# A nanobody against a CBS domain-containing protein

The target was a CBS domain-containing protein from Halobacteriaceae.

Target sequence: MPPLVEDLMADDPIAIGVDASVRDAGTRLYEAAVGSLIVTSEKDVPVGIVTSTDVFRVMAETDASLSEISVSEYMSRPLLTVEADAPIRRAVRRMNEEEVEQLAIVEDYDVIGVLSRGDVIDAYEDLIKAAHVAERQPES

Starting nanobody, numbered sequentially along the chain: EVQLVESGGGQVETGGSLRLSCQASGSIYSIDSMAWFRQRPGKEREFVATIYIYGGSATYGSSVKGRFTISRDNAKSTVYLQMNSLKPEDTAVYYCYANALRRSSWGQGTQVTVSS

A model of the two together, with the target as the first chain:
Amino acid sequence: MPPLVEDLMADDPIAIGVDASVRDAGTRLYEAAVGSLIVTSEKDVPVGIVTSTDVFRVMAETDASLSEISVSEYMSRPLLTVEADAPIRRAVRRMNEEEVEQLAIVEDYDVIGVLSRGDVIDAYEDLIKAAHVAERQPES
Amino acid sequence: EVQLVESGGGQVETGGSLRLSCQASGSIYSIDSMAWFRQRPGKEREFVATIYIYGGSATYGSSVKGRFTISRDNAKSTVYLQMNSLKPEDTAVYYCYANALRRSSWGQGTQVTVSS
């Protein structure tokens, strides 16, 4: 059975508004213990992704207060997506074709998760390890 | 999940040097950056330095720029913080941080004490 995007994705993504500050984003990332937030416009329309790495870049690129800088200035856009019931190979292909390292995962027009290339690699590494353990002979 | 183990803390005299290490294990391919933060006595946790795992570019907080260097060894899944020209105000618990889309992780912290 080939794995689907929904089998590997991080579900229940956390959102932040497009007008929120980088300080708000940093606080939300910390409080939720996540590495990314879905950026939404008014009425919860998803428009981008902001990460802890984006926050660190802001800290490096300016001495300005993080509360004075909008997440919209540093977020990744446009928001690229893949369907939750797509096979993993399709998600990887889309990341390659669009030259992105992450995708938002959608089901019925709702963003329900996020997936990175690294998540896929970690998952297959774990599957390879599990297969090797299962193949060991008792007498070995 | 990602587990982080810091080491290299300790006591040193003003003007001295220390090198901190932070080794990551678990879901290491999902990590896109690692960072050091510190918490000085009676103060809030503050940003020290960060490095992208796959681009290698590094950035520093203003209080440590020019004195501290962050670096990485991806083969060992380890990030280092070289701290030179240490001052008493660098006394703090230093925390390693790893960022991934799915989850961010903090280490337990390592104490650095700079004596006068």

All the structures and effects on binding described here were predicted by computer, not measured in a laboratory.

## The CDR3 tip and the CDR1 and CDR2 contacts

We begin with L101Y, in the binder's CDR3, which came out behind the starting design in the prediction. Leu101 had rested against the target's Gln102, Val114 and Ser116 while its backbone hydrogen-bonded to Ser36. With tyrosine there, the complex could not be modelled reliably. A long, rigid ring may fit poorly where a compact aliphatic side chain had settled.

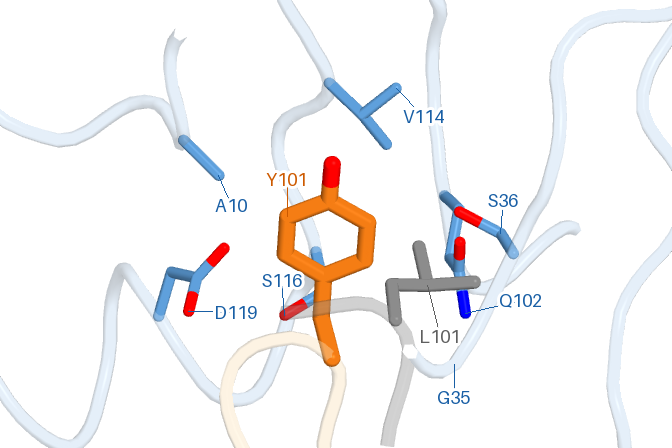
L101Y near the target's Ser36, Gln102, Val114 and Ser116, with the old side chain in gray, the new one in orange and target residues in blue. Here and below, any dashes link polar atoms that lie close in one sampled model; only those that persist from model to model count as bonds in the text.

Next came S33N, in CDR1, and predicted affinity was lower. The binder's Ser33 had both touched and hydrogen-bonded to the target's Thr53, whereas the variant had no dependable bound position. Asparagine can form hydrogen bonds too, so the likely difficulty was its greater size and different geometry.

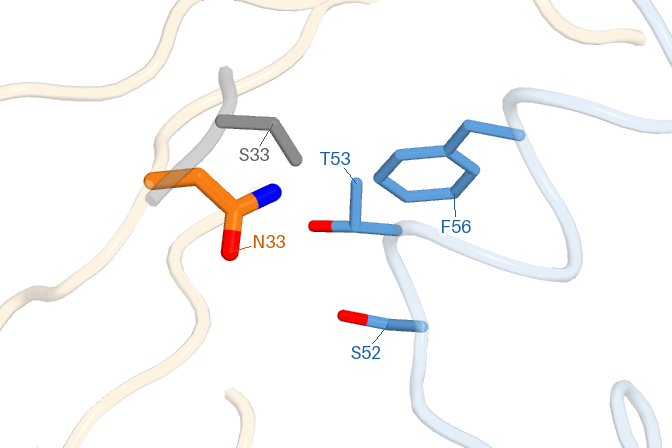
S33N beside the target's Ser52, Thr53 and Phe56.

L101H returned to CDR3 and underperformed in silico. Again, no trustworthy arrangement took the place of leucine's contacts with the target's Gln102, Val114 and Ser116. Histidine is smaller than tyrosine, but both are flat rings with polar atoms, which suggests that this spot preferred leucine's branched, nonpolar shape. The starting sequence remained the best design so far.

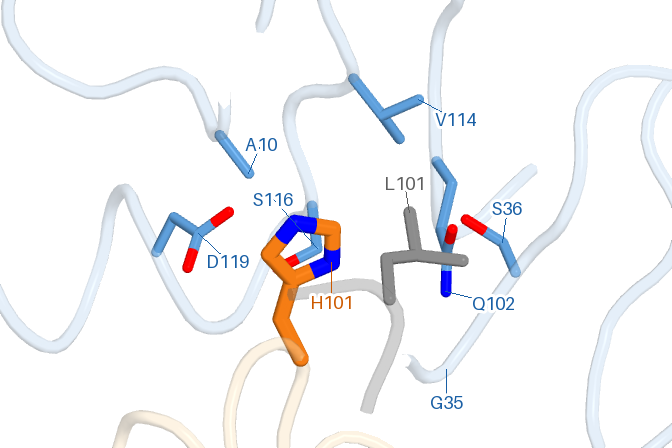
L101H among the target's Ser36, Gln102, Val114 and Ser116.

With T59P, in CDR2, predicted affinity was much higher. Thr59 had lain against the target's Ala60, and proline only grazed it, so the local contact did not explain the result. Elsewhere, though, the binder's Leu101 gained a backbone-to-backbone hydrogen bond with the target's Gly35. Proline restricts the backbone and perhaps changed how the whole nanobody sat. The replacement was carried forward.

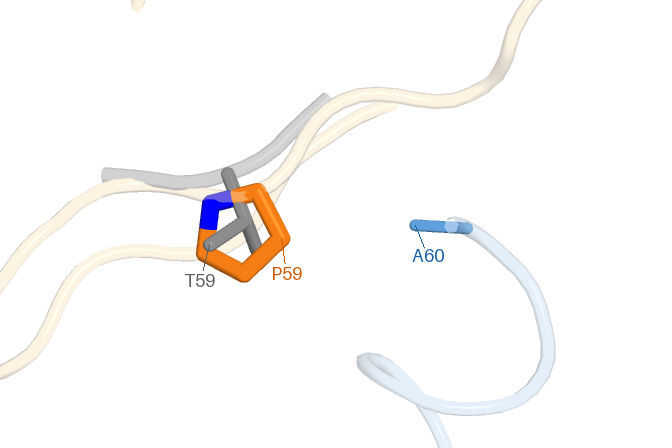
T59P next to the target's Ala60, with the old binder laid onto the new pose.

## Around target residues 33–35 and 118–122

The following trial combined Y29N in CDR1 with Y97K in CDR3, and it came out far behind the best design so far in the prediction. The binder's Tyr29 had covered the target's Gly118, Ile121 and Asp122. Its Tyr97 had leaned on the target's Ser52 and Phe56 and hydrogen-bonded to that serine. The variant's placement was uncertain. Shortening one side chain could have cost packing, and a charge beside Phe56 could have been unwelcome, but we cannot separate the two.

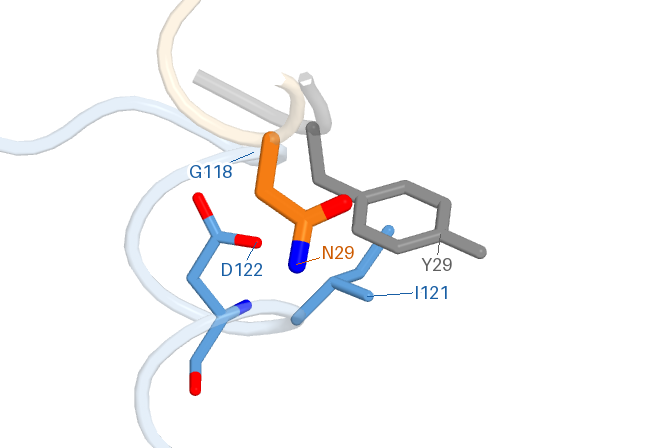
Y29N by the target's Gly118, Ile121 and Asp122, with the variant laid onto the earlier design's pose.

A100H, in CDR3, underperformed by a wide margin in silico. The backbone of Ala100 had hydrogen-bonded to the backbone of the target's Gly35. Histidine lost that bond and made only faint contact with Gly35 and Asp119, and the binder's neighbouring Asn99 lost its hydrogen bond to the target's Ser52. Notice that a side-chain replacement undid a backbone interaction, probably because the ring kept the loop from lying close.

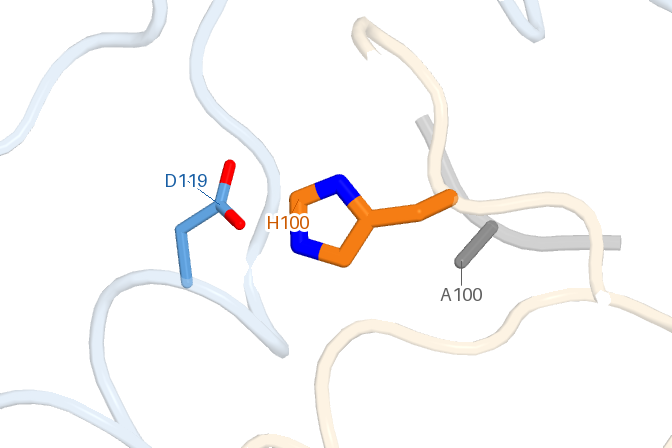
A100H near the target's Asp119.

For S30Y, in CDR1, predicted affinity was far lower. The binder's Ser30 had hydrogen-bonded to the target's Asp119 and Asp122, with a further bond from its backbone to Asp122. The tyrosine variant found no convincing way to dock. Tyrosine keeps a hydroxyl, but holds it much farther from the backbone, presumably too far to serve those carboxylates.

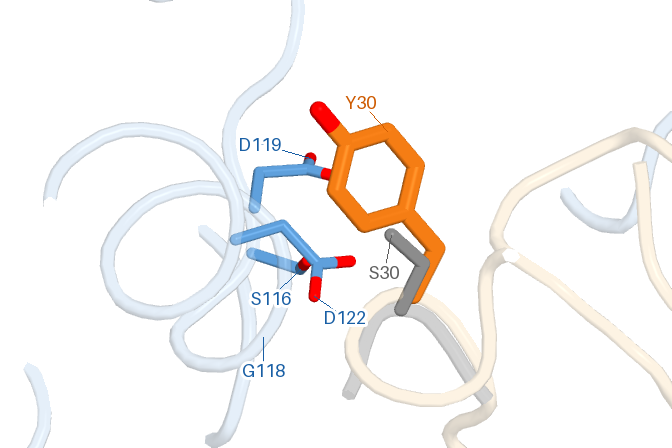
S30Y at the target's Asp119 and Asp122, with the variant laid onto the earlier design's pose.

R103Q and S104D were made together in CDR3, and the pair came out well behind in the prediction. Arg103 had only brushed the target's Ala33 and Val34, while Ser104 had shared a backbone-to-backbone hydrogen bond with Ala33. No reliable complex emerged. The pair removed a positive charge and added a negative one, which might suit this acidic target poorly, although neither replacement was tested alone.

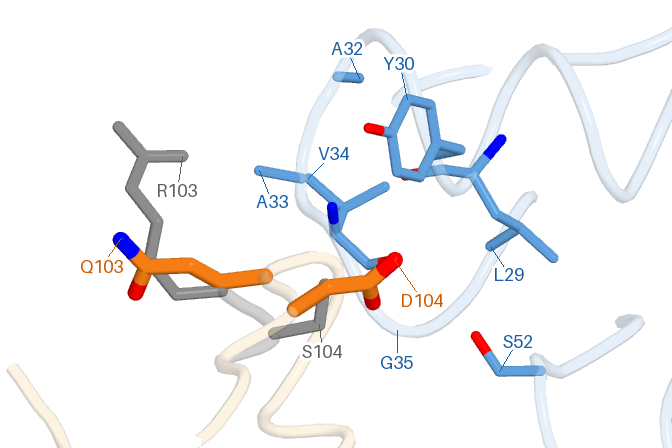
S104D and R103Q around the target's Ala33, Val34 and Gly35, with the variant laid onto the earlier design's pose.

Back in CDR1, S30M underperformed heavily in silico. Methionine has no hydroxyl to offer the target's Asp119 and Asp122, and this variant could not be placed with confidence either. Taken with tyrosine, it suggested that position 30 needed a side chain both short and able to donate a hydrogen bond. The design carrying T59P alone was still the best design so far.

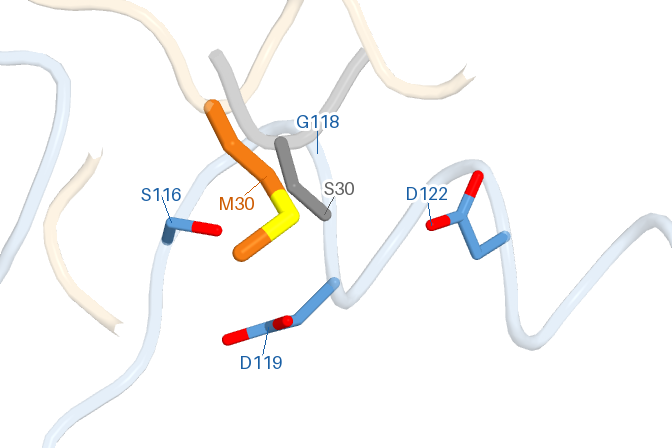
S30M facing the target's Asp119 and Asp122.

Y52L in CDR2, together with S104Q in CDR3, came out ahead in the prediction. Leucine kept only a trace of the contact that Tyr52 had made with the target's Thr53. Gln104 preserved the backbone bond to the target's Ala33, settled against Ala33 and Val34, and added hydrogen bonds to Ser52 and to the backbones of Leu29 and Val34. Meanwhile the binder's Tyr97 stopped packing against Ser52.

A long, neutral amide can reach partners that serine cannot, so glutamine offers a plausible explanation, but the trial did not isolate it. Both replacements were kept.

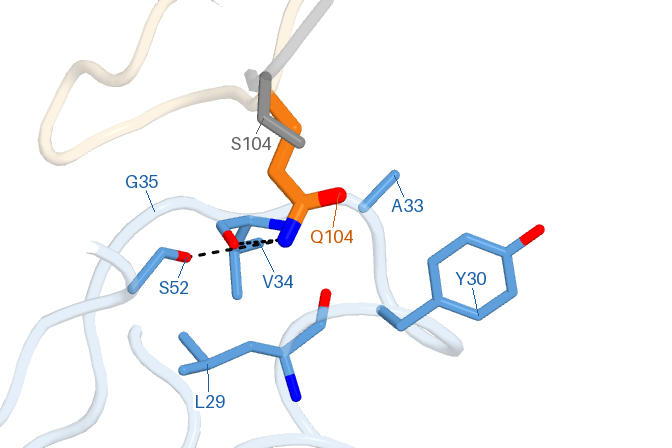
S104Q among the target's Leu29, Ala33, Val34 and Ser52.

Then came Y29K, in CDR1, for which predicted affinity was much lower. Tyr29 had spread over the target's Gly118, Ile121 and Asp122, with a backbone hydrogen bond to Asp122. The lysine variant gave no credible bound structure. A positive charge might look attractive beside an acidic helix, but lysine's thin, flexible chain probably could not stand in for the broad face of the ring.

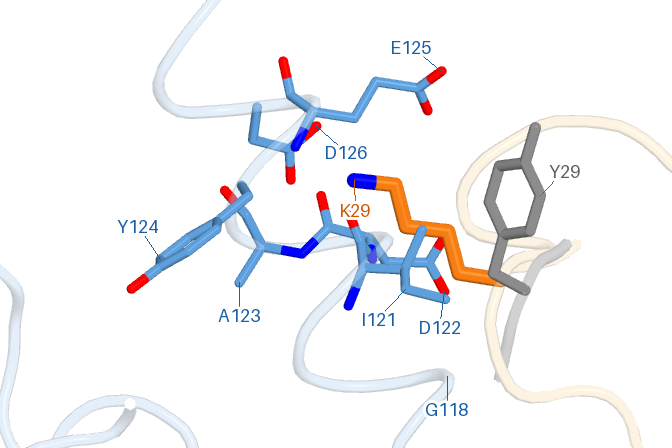
Y29K along the target's Gly118, Ile121, Asp122 and Glu125, with the variant laid onto the earlier design's pose.

## The surface around the target's Phe56

Y97I, at the base of CDR3, outperformed the best design so far by a large margin in silico. Tyr97 had hydrogen-bonded to the target's Ser52 and pressed against Phe56, and isoleucine kept only the Phe56 contact. The binder's framework gained contacts, however: Phe37 reached the target's Met59, and Arg45 both touched and hydrogen-bonded to the target's Tyr30.

There were losses as well. The binder's Tyr29 left Gly118, its Phe47 left Phe56, and its Asn99 gave up a hydrogen bond to the backbone of Gly35. One reading is that a smaller, still hydrophobic side chain let the framework settle more favorably against the target. Y97I joined the replacements already kept.

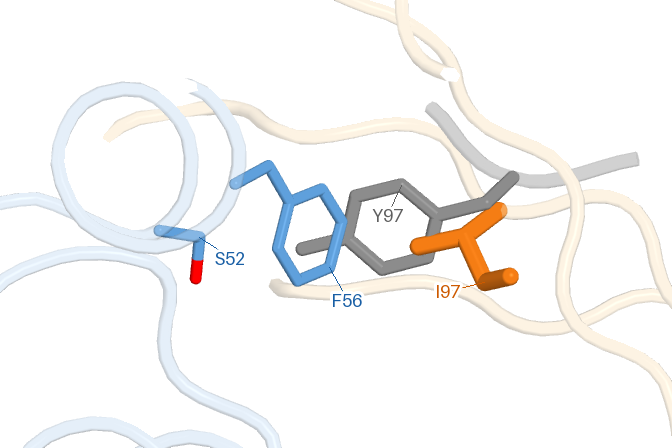
Y97I beside the target's Ser52 and Phe56.

## The acidic patch from Asp119 to Asp126

S27R, in CDR1, left predicted affinity about the same. Ser27 had scarcely met the target's Asp122, whereas arginine lay against it and formed a salt bridge with Asp126. Why did that make so little difference? At the edge of an interface, a salt bridge competes with water and restrains a flexible side chain, and those costs may have cancelled the gain. Serine stayed.

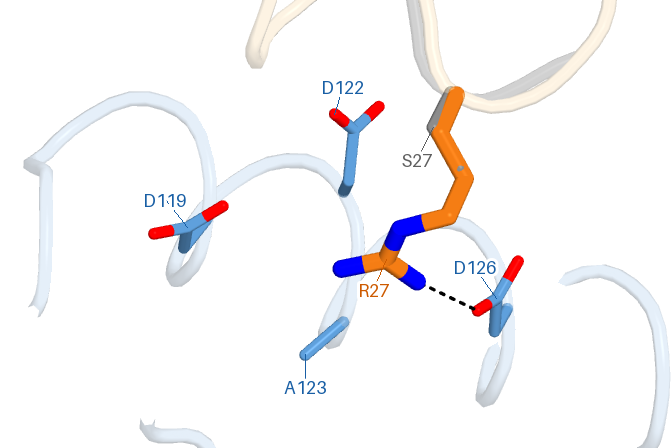
S27R near the target's Asp122 and Asp126.

Y29R, in the same loop, came out roughly level in the prediction. Arginine kept tyrosine's contacts with the target's Ile121, Asp122 and Glu125, as well as the backbone bond to Asp122. It also reached Gly118 and made a salt bridge with Glu125. Recall that lysine, with the same charge, had fared far worse. Arginine's flat guanidinium group may imitate a ring well enough to cover this helix, pointing to shape more than charge. Tyrosine was retained.

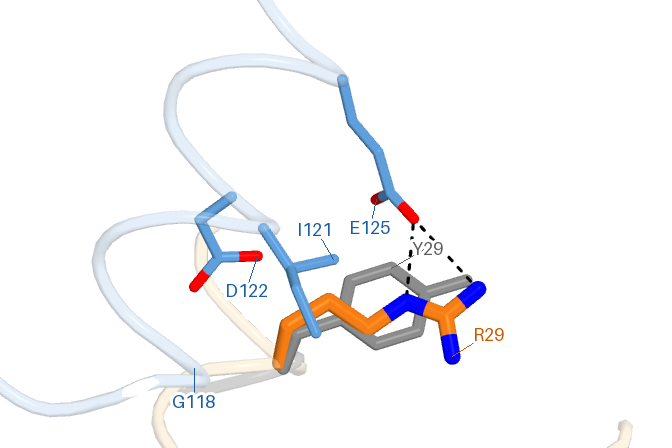
Y29R against the target's Gly118, Ile121, Asp122 and Glu125.

R102H, in CDR3, performed about equally in silico. Arg102 had touched the target's Ala10, hydrogen-bonded to the backbone of Leu8 and formed a salt bridge with Asp119. Histidine kept just the Ala10 contact, while the binder's Tyr29 regained the target's Gly118. Either arginine's polar contacts contributed little, or the adjustment elsewhere made up for them. The replacement was not carried forward.

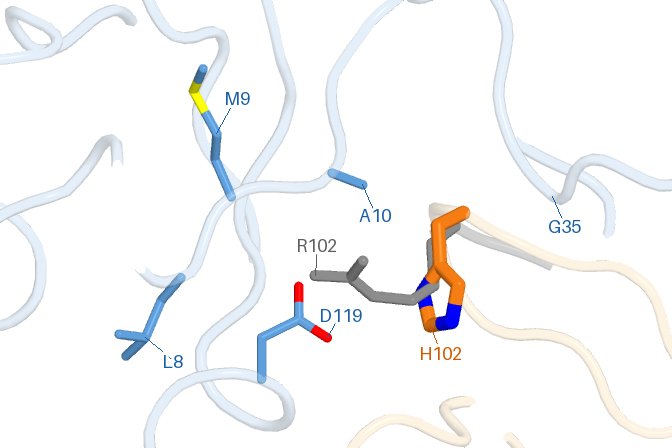
R102H near the target's Leu8, Ala10 and Asp119.

## The whole interface

The best design overall carried Y52L, T59P, Y97I and S104Q. It came out far ahead of the starting nanobody in the prediction, with a confidently modelled interface.

Final sequence: EVQLVESGGGQVETGGSLRLSCQASGSIYSIDSMAWFRQRPGKEREFVATILIYGGSAPYGSSVKGRFTISRDNAKSTVYLQMNSLKPEDTAVYYCIANALRRQSWGQGTQVTVSS

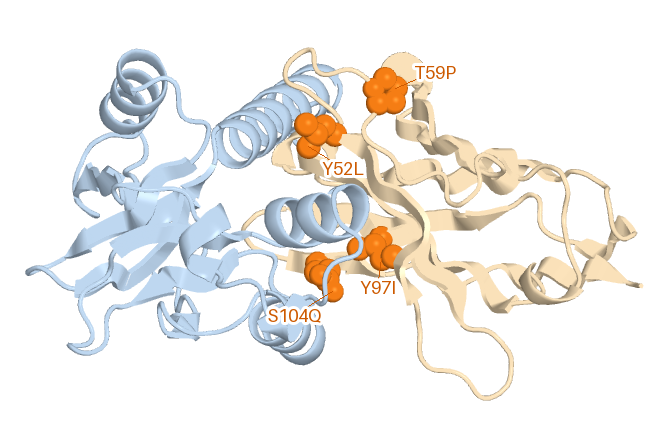
The whole final complex, with the target in pale blue, the binder in pale orange and the side chains that differ from the start as orange spheres.

So what did this target want? The predictions favored a largely hydrophobic cradle for its Phe56, formed by the binder's Ala35, Phe37, Thr50, Ile97 and Asn99, with compact isoleucine preferred to tyrosine at 97. The binder's Phe47 covered the target's Met59 and Ala60, and Arg45 and Trp106 met the target's Tyr30. Proline was favored at binder position 59, despite little direct contact.

In CDR3, they favored a small residue at 100 and leucine at 101, whose backbone paired with the target's Gly35 and Ser36. Neutral glutamine at 104, bonded to the target's Ala33 and Ser52, was favored in company with leucine at 52. In CDR1, they favored serine at 30 for the target's Asp119 and Asp122, serine at 33 for Thr53, and a long, flat-ended side chain at 29, either tyrosine or arginine.

The predictions argued against rings at binder positions 100 and 101, larger residues at 30 and 33, lysine at 29, and the pairs Y29N with Y97K and R103Q with S104D. Extra salt bridges from positions 27 and 29 brought no predicted advantage, so even on this acidic target, a close fit appeared to matter more than added charge.